Substitutions in a minibinder against protein sidekick-1-like

The target is protein sidekick-1-like from Percomorphaceae, possibly a single domain of it.

Target sequence: MDERLMLREEAPSAPPKNIVASGRTNQSIMVQWQPPPEPQLNGVLRGYVLRYRLAGLPGDYQEKNISSPETNYCLLKDLIIWTQYQIQVAAFTGAGLGVYSSPVTEYTLQGGARGTV

Starting binder sequence: SNRPFYERQLERLFDVVAKALAKSSSPAVDRAIEEFERENSRRIMEAMEADEAAERARRRASGQ

All structures and outcomes here are computed rather than measured, so every statement about binding is a prediction from a modelled interface.

1. What does Asn40→Met do in the binder's second helix? Prediction: the modelled interface deteriorates sharply. Asn40 only grazes the target's Thr83, whereas methionine packs against it. Meanwhile the binder's Gln9 gives up its hydrogen bond to the backbone of target Ile81 and bonds to target Gln27 instead. The longer side chain may gain its contact by displacing a more valuable one. The starting design remains the reference.

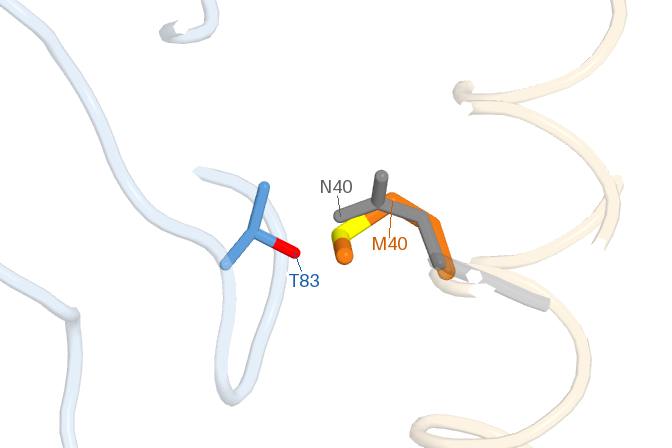
Asn40→Met beside Thr83, with the old side chain in gray, the new one in orange and target residues in blue. These views use one predicted model apiece and draw its polar contacts as dashes; only those that persist from model to model count as bonds in the text.

2. How does Tyr6→Arg fare in the binder's first helix? Prediction: it is harmful. Tyr6 lies against the target's Ile81, but arginine finds no lasting partner. The binder's Ile44 and Ala47 pick up packing, while its Arg43 loses a hydrogen bond to the backbone of target Trp82. A flexible, charged chain seems a poor substitute for a ring beside this hydrophobic surface.

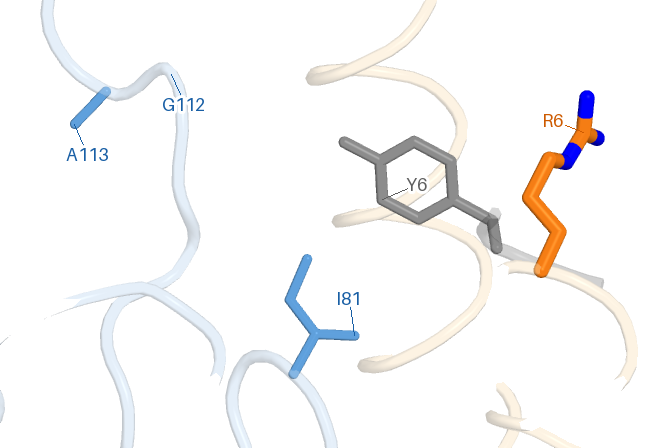
Tyr6→Arg with target residues Ile81, Gly112 and Ala113.

3. What follows from Arg12→Leu, also in the first helix? Prediction: binding is greatly reduced. Arg12 forms a salt bridge with the target's Asp78, hydrogen-bonds to the backbone of Asp78 and Leu79, and packs against Asp78 and Ile80. Leucine retains only the Ile80 packing, and the binder's Arg43 also loses its bond to the target's Trp82 backbone. New contacts elsewhere apparently cannot replace these polar interactions.

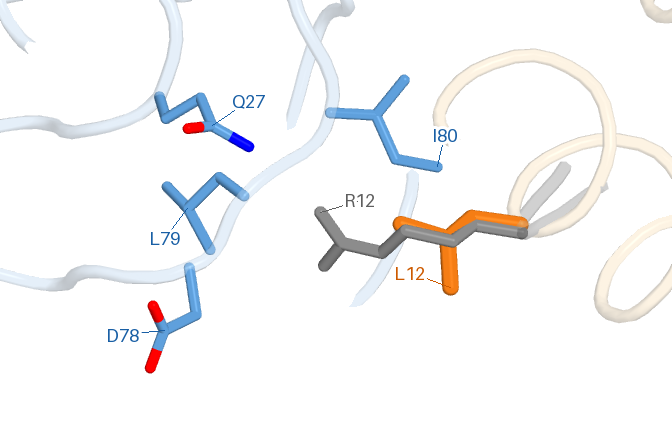
Arg12→Leu with target residues Asp78, Leu79 and Ile80.

4. And what of Arg12→Gln at the same binder position? Prediction: this mutant comes out far behind the reference. Glutamine keeps a hydrogen bond to the backbone of the target's Asp78 and still packs on Ile80, but the salt bridge and the bond to Leu79 disappear. Polarity alone seems insufficient without arginine's charge and reach.

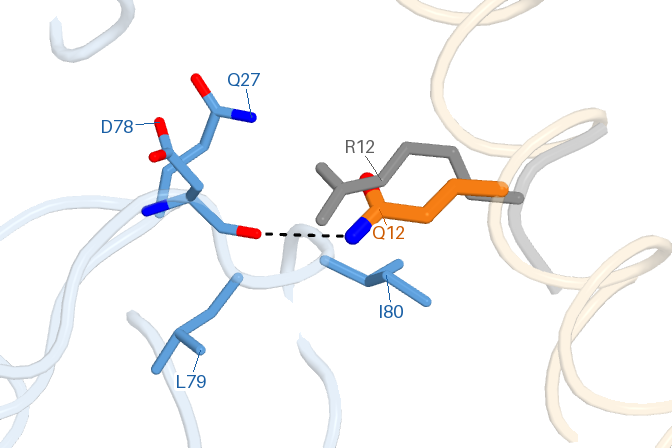
Arg12→Gln with target residues Asp78, Leu79 and Ile80.

5. How does the second helix take Glu46→Asp? Prediction: the substitution is harmless. The binder's Glu46 rests against the target's Trp82, and aspartate, with the same charge on a shorter chain, hardly reaches it. That packing appears to contribute little. With nothing gained, the reference keeps glutamate.

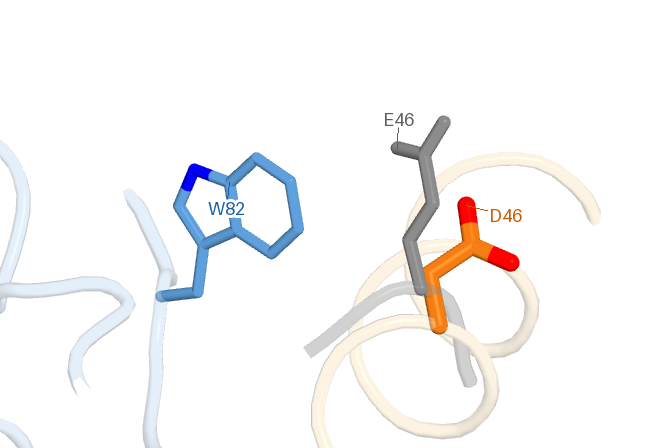
Glu46→Asp beside the target's Trp82.

6. What is the effect of Leu13→Ala in the first helix? Prediction: binding is essentially unchanged. Leu13 only brushes the target's Leu54 and Ile80, and alanine brushes Ile80 alone. The binder's Val16 and Ala20 come away from target Leu57, while Ala20 meets target Pro58 and binder Asn40 hydrogen-bonds to target Thr83. These shifts may offset one another, and Leu13 stays.

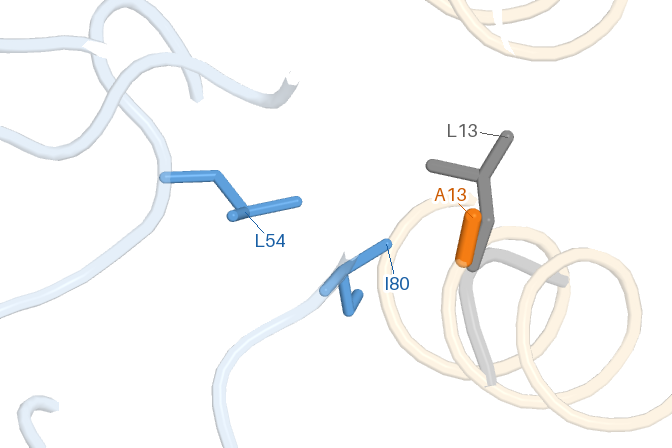
Leu13→Ala with target residues Leu54 and Ile80.

7. What happens with Ala47→Val in the second helix? Prediction: the mutant finishes level with the reference. Ala47 makes only glancing contact with the target's Ile81, Trp82 and Gln110. Valine packs against Ile81 and Trp82, and the binder's Asn2 and Tyr6 gain contacts with target Ala113. The added contacts bring no clear benefit, and valine is not carried forward.

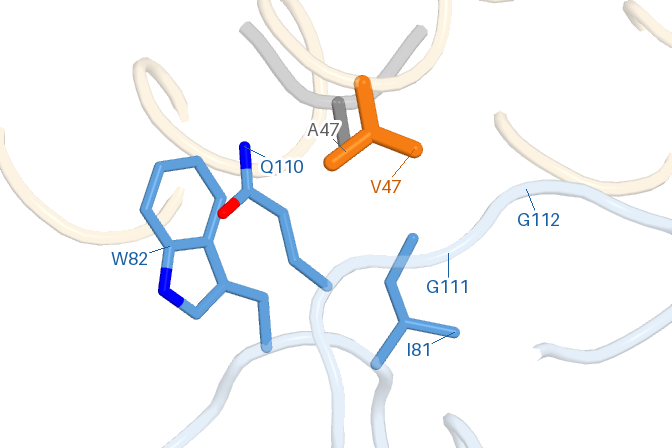
Ala47→Val with target residues Ile81, Trp82 and Gln110.

8. How does Ala47→Tyr compare with the reference? Prediction: it is very harmful. Unlike the small alanine, tyrosine packs on the target's Trp82, Gln110 and Gly111 and hydrogen-bonds to the Gly111 backbone. The binder's Asn2 and Tyr6 gain contacts nearby. However, its Gln9 loses the bond to the target's Ile81 backbone, as in the Asn40→Met mutant, and its Glu46 leaves Trp82. The bulky ring probably disturbs how the binder sits on this loop.

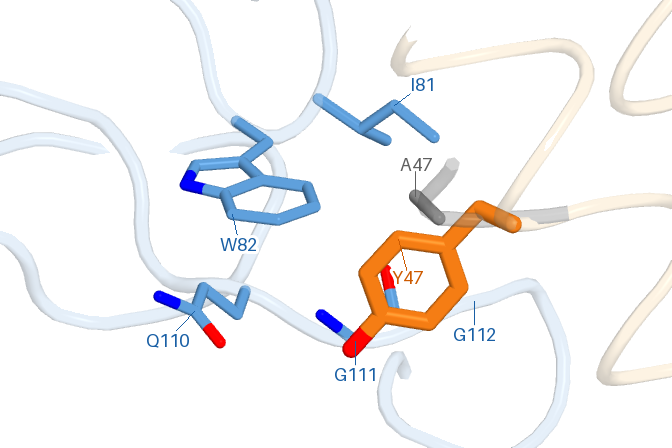
Ala47→Tyr with target residues Ile81, Trp82, Gln110 and Gly111.

9. What does Arg12→Asn do to the binder? Prediction: it severely impairs binding. Asparagine packs against the target's Ile80 but reproduces neither arginine's salt bridge to Asp78 nor its backbone hydrogen bonds. Its amide could donate such bonds, but is probably too close to the helix to reach these partners.

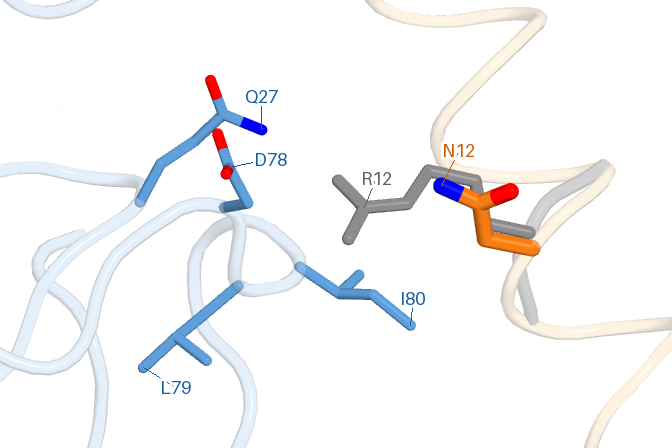
Arg12→Asn with target residues Asp78, Leu79 and Ile80.

10. Where does Arg12→Ile leave the interface? Prediction: the modelled interface deteriorates greatly. Isoleucine keeps the packing on the target's Ile80, but a hydrocarbon side chain cannot pair with Asp78 or hydrogen-bond to the backbone. Every replacement tried here retains Ile80 and loses the salt bridge and the Leu79 bond, which suggests that arginine's charged tip is what counts.

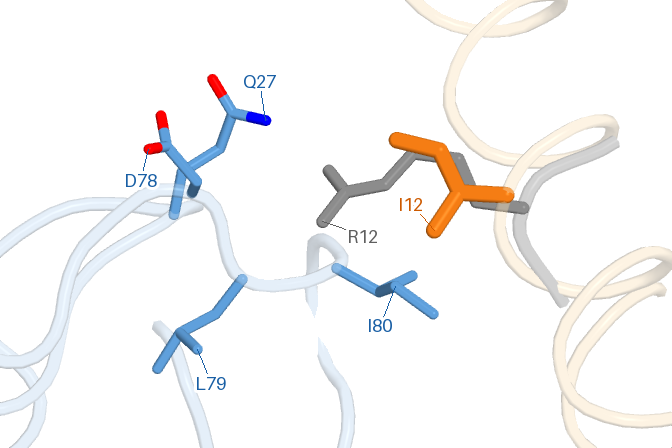
Arg12→Ile with target residues Asp78, Leu79 and Ile80.

11. What comes of Phe36→Leu in the second helix? Prediction: it improves binding. Phe36 packs on the target's Leu54, Gly56 and Leu57, while leucine packs only on Gly56. Elsewhere, the binder's Asn2 settles against target Ala113, and its Tyr6 and Asp51 hydrogen-bond to that residue's backbone. The local contacts do not explain the gain, though a smaller hydrophobic side chain may let the whole binder seat better. This mutant becomes the reference.

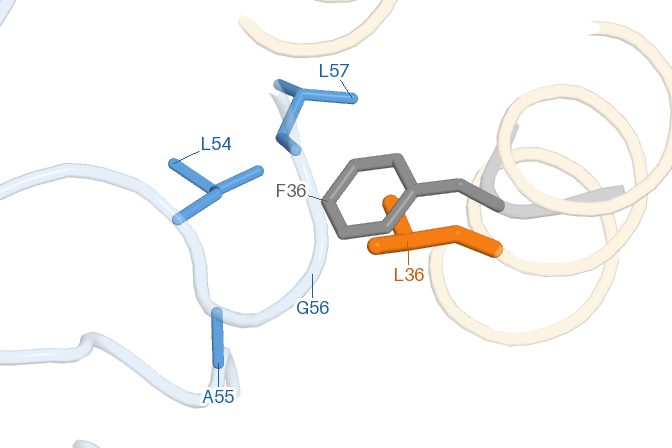
Phe36→Leu with target residues Leu54, Gly56 and Leu57.

12. With Leu36 in place, how does Ala47→Leu fare? Prediction: it comes out ahead. Leucine turns alanine's glancing contacts into packing on the target's Ile81 and Trp82. The binder's Arg58 is no longer close to target Arg114, which may ease repulsion, although binder Arg43 loses packing on target Tyr107. Leucine may fill the space better than valine without tyrosine's bulk, but those were tried alongside Phe36, so the comparison is imperfect. The reference now carries Leu36 and Leu47.

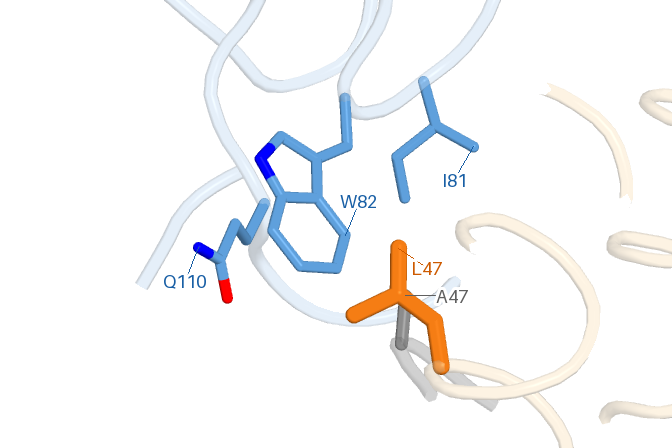
Ala47→Leu with target residues Ile81, Trp82 and Gln110.

13. What is the result of Phe5→Arg near the start of the first helix? Prediction: binding is reduced. In the reference, Phe5 lies against the target's Gln27, Ile81 and Ala113. Arginine holds none of these contacts, and the binder's Asn2 also slips off Ala113. The site seems to prefer a broad nonpolar face to a mobile, charged chain.

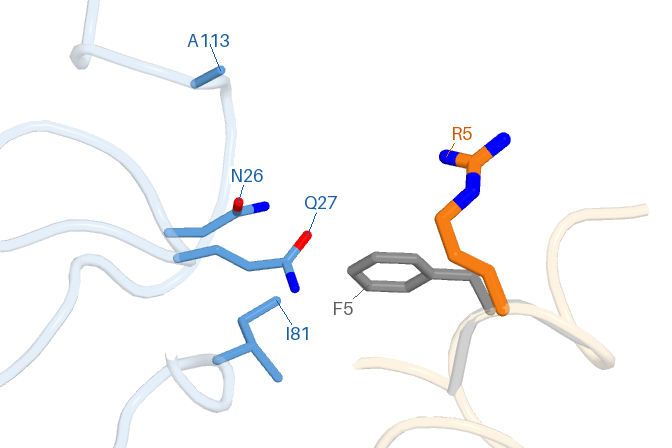
Phe5→Arg with target residues Gln27, Ile81 and Ala113.

14. How does the first helix respond to Gln9→Ile? Prediction: the mutant falls far behind. The binder's Gln9 both packs on the target's Ile81 and hydrogen-bonds to its backbone. Isoleucine preserves the packing but cannot make the bond. No other contact changes, so this is the clearest sign that the bond matters, perhaps because it satisfies a backbone group that the binder shields from water.

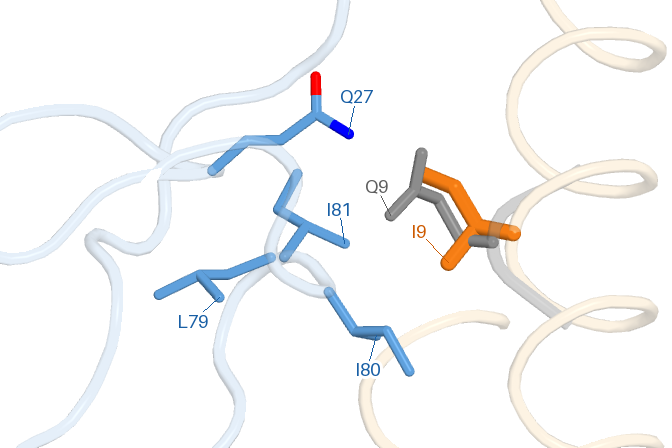
Gln9→Ile with target residues Gln27, Ile80 and Ile81.

15. What does Val29→Glu change in the second helix? Prediction: it makes no real difference. Val29 scarcely meets the target's Pro58, while the longer glutamate packs against it. This position probably lies at the rim of the interface, where a charge can stay in water and extra contact earns little. The reference retains valine.

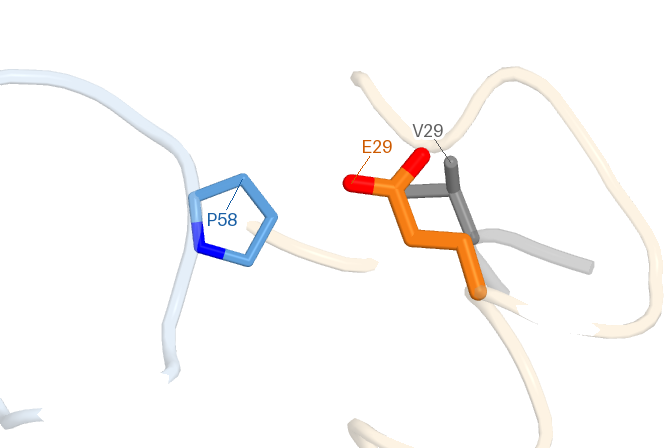
Val29→Glu beside the target's Pro58.

16. What about Tyr6→His in the first helix? Prediction: the substitution is harmless. In the current reference, Tyr6 packs on the target's Ala113. Histidine merely skims target Ile81, and the binder's Phe5 loses its own Ala113 contact, so this packing seems dispensable. A mostly neutral ring may suit the position better than arginine, though arginine was tried on the starting design. Tyr6 is kept.

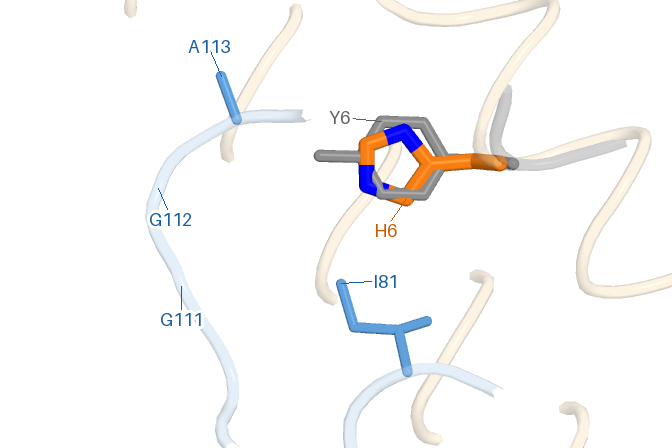
Tyr6→His with target residues Ile81, Gly112 and Ala113.

17. How does Asp51→Thr play out farther along the second helix? Prediction: the modelled interface holds steady. The binder's Asp51 now has only a faint contact with the target's Ala113, and threonine has no persistent contact at all. Neither that touch nor the negative charge appears important, and the reference stays as it is.

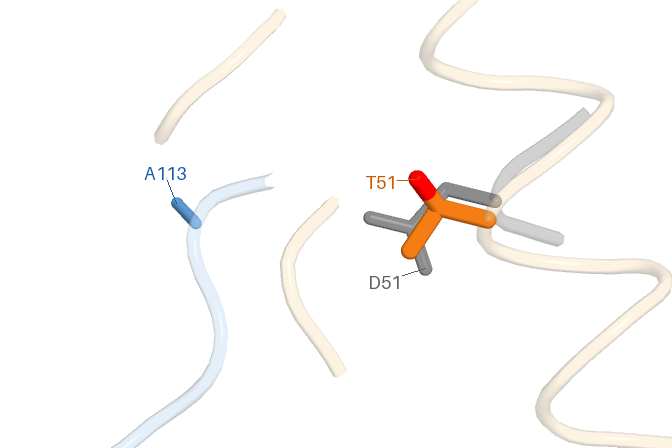
Asp51→Thr near the target's Ala113.

18. What follows from Ile33→Gln in the second helix? Prediction: it impairs binding. Both side chains pack on the target's Leu57 and Pro58, but with glutamine the binder's Val16 loses contact with Leu57. Losing that contact was tolerated in the Leu13→Ala mutant, so the likelier cost is placing a polar amide against a hydrophobic patch. Ile33 remains.

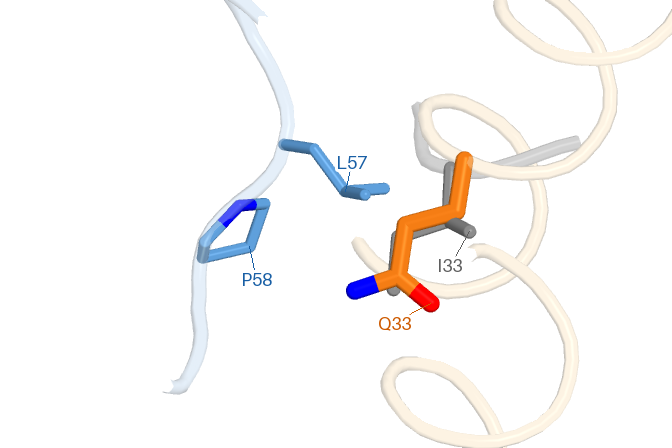
Ile33→Gln with target residues Leu57 and Pro58.

19. What is the effect of Lys23→Ala in the first helix? Prediction: binding is about the same. The binder's Lys23 packs on the target's Asp60 and forms a salt bridge with it, and alanine gives up both interactions. Unlike the pairing at position 12, this one seems expendable, perhaps because water competes well for the charges. The reference keeps lysine.

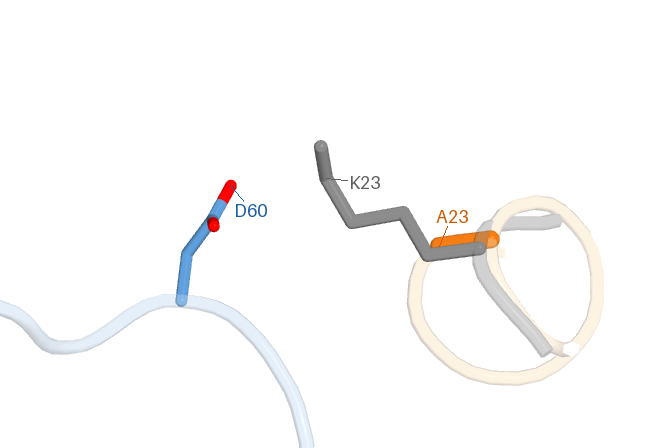
Lys23→Ala near the target's Asp60.

The best design overall is the mutant from trial 12, carrying Phe36→Leu and Ala47→Leu. It is predicted to bind better than the starting design, and its interface is modelled with confidence.

Final binder sequence: SNRPFYERQLERLFDVVAKALAKSSSPAVDRAIEELERENSRRIMELMEADEAAERARRRASGQ

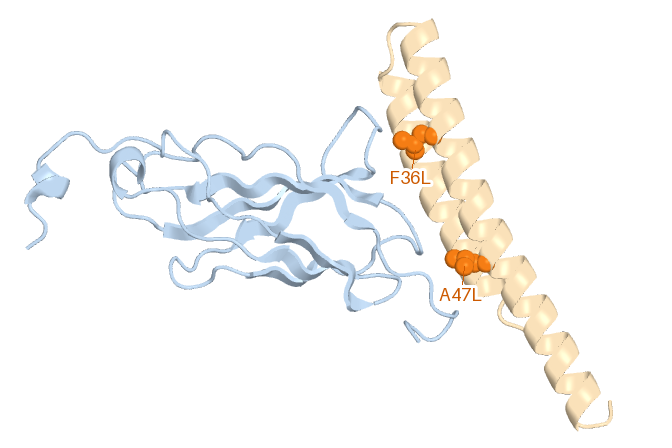
The final complex, with the target in pale blue, the binder in pale orange and the substituted side chains, Leu36 and Leu47, as orange spheres.

The predictions favor, above all, precise polar contacts with the target's loop from Asp78 to Trp82. Binder position 12 calls for arginine, which pairs with Asp78 and bonds to the neighboring backbone, and position 9 for a side chain such as glutamine that bonds to the Ile81 backbone. Arg43 also bonds to the target's Trp82 backbone, though it was never substituted.

Around these anchors, the predictions favor hydrophobic side chains of suitable size: Phe5 against the target's Ile81, Ile33 against Leu57 and Pro58, Leu36 beside Gly56 and Leu57 in the final model, and Leu47 against Ile81 and Trp82. Binder positions 13, 23, 29, 46 and 51 tolerate the substitutions tried, and position 6 accepts histidine.

The changes to avoid, according to the models, are replacing Arg12, removing Gln9's hydrogen bond, putting arginine at 5 or 6 or glutamine at 33, and adding bulk with methionine at 40 or tyrosine at 47. Extra contacts appear to be a poor trade when they cost the binder its hold on the target's backbone.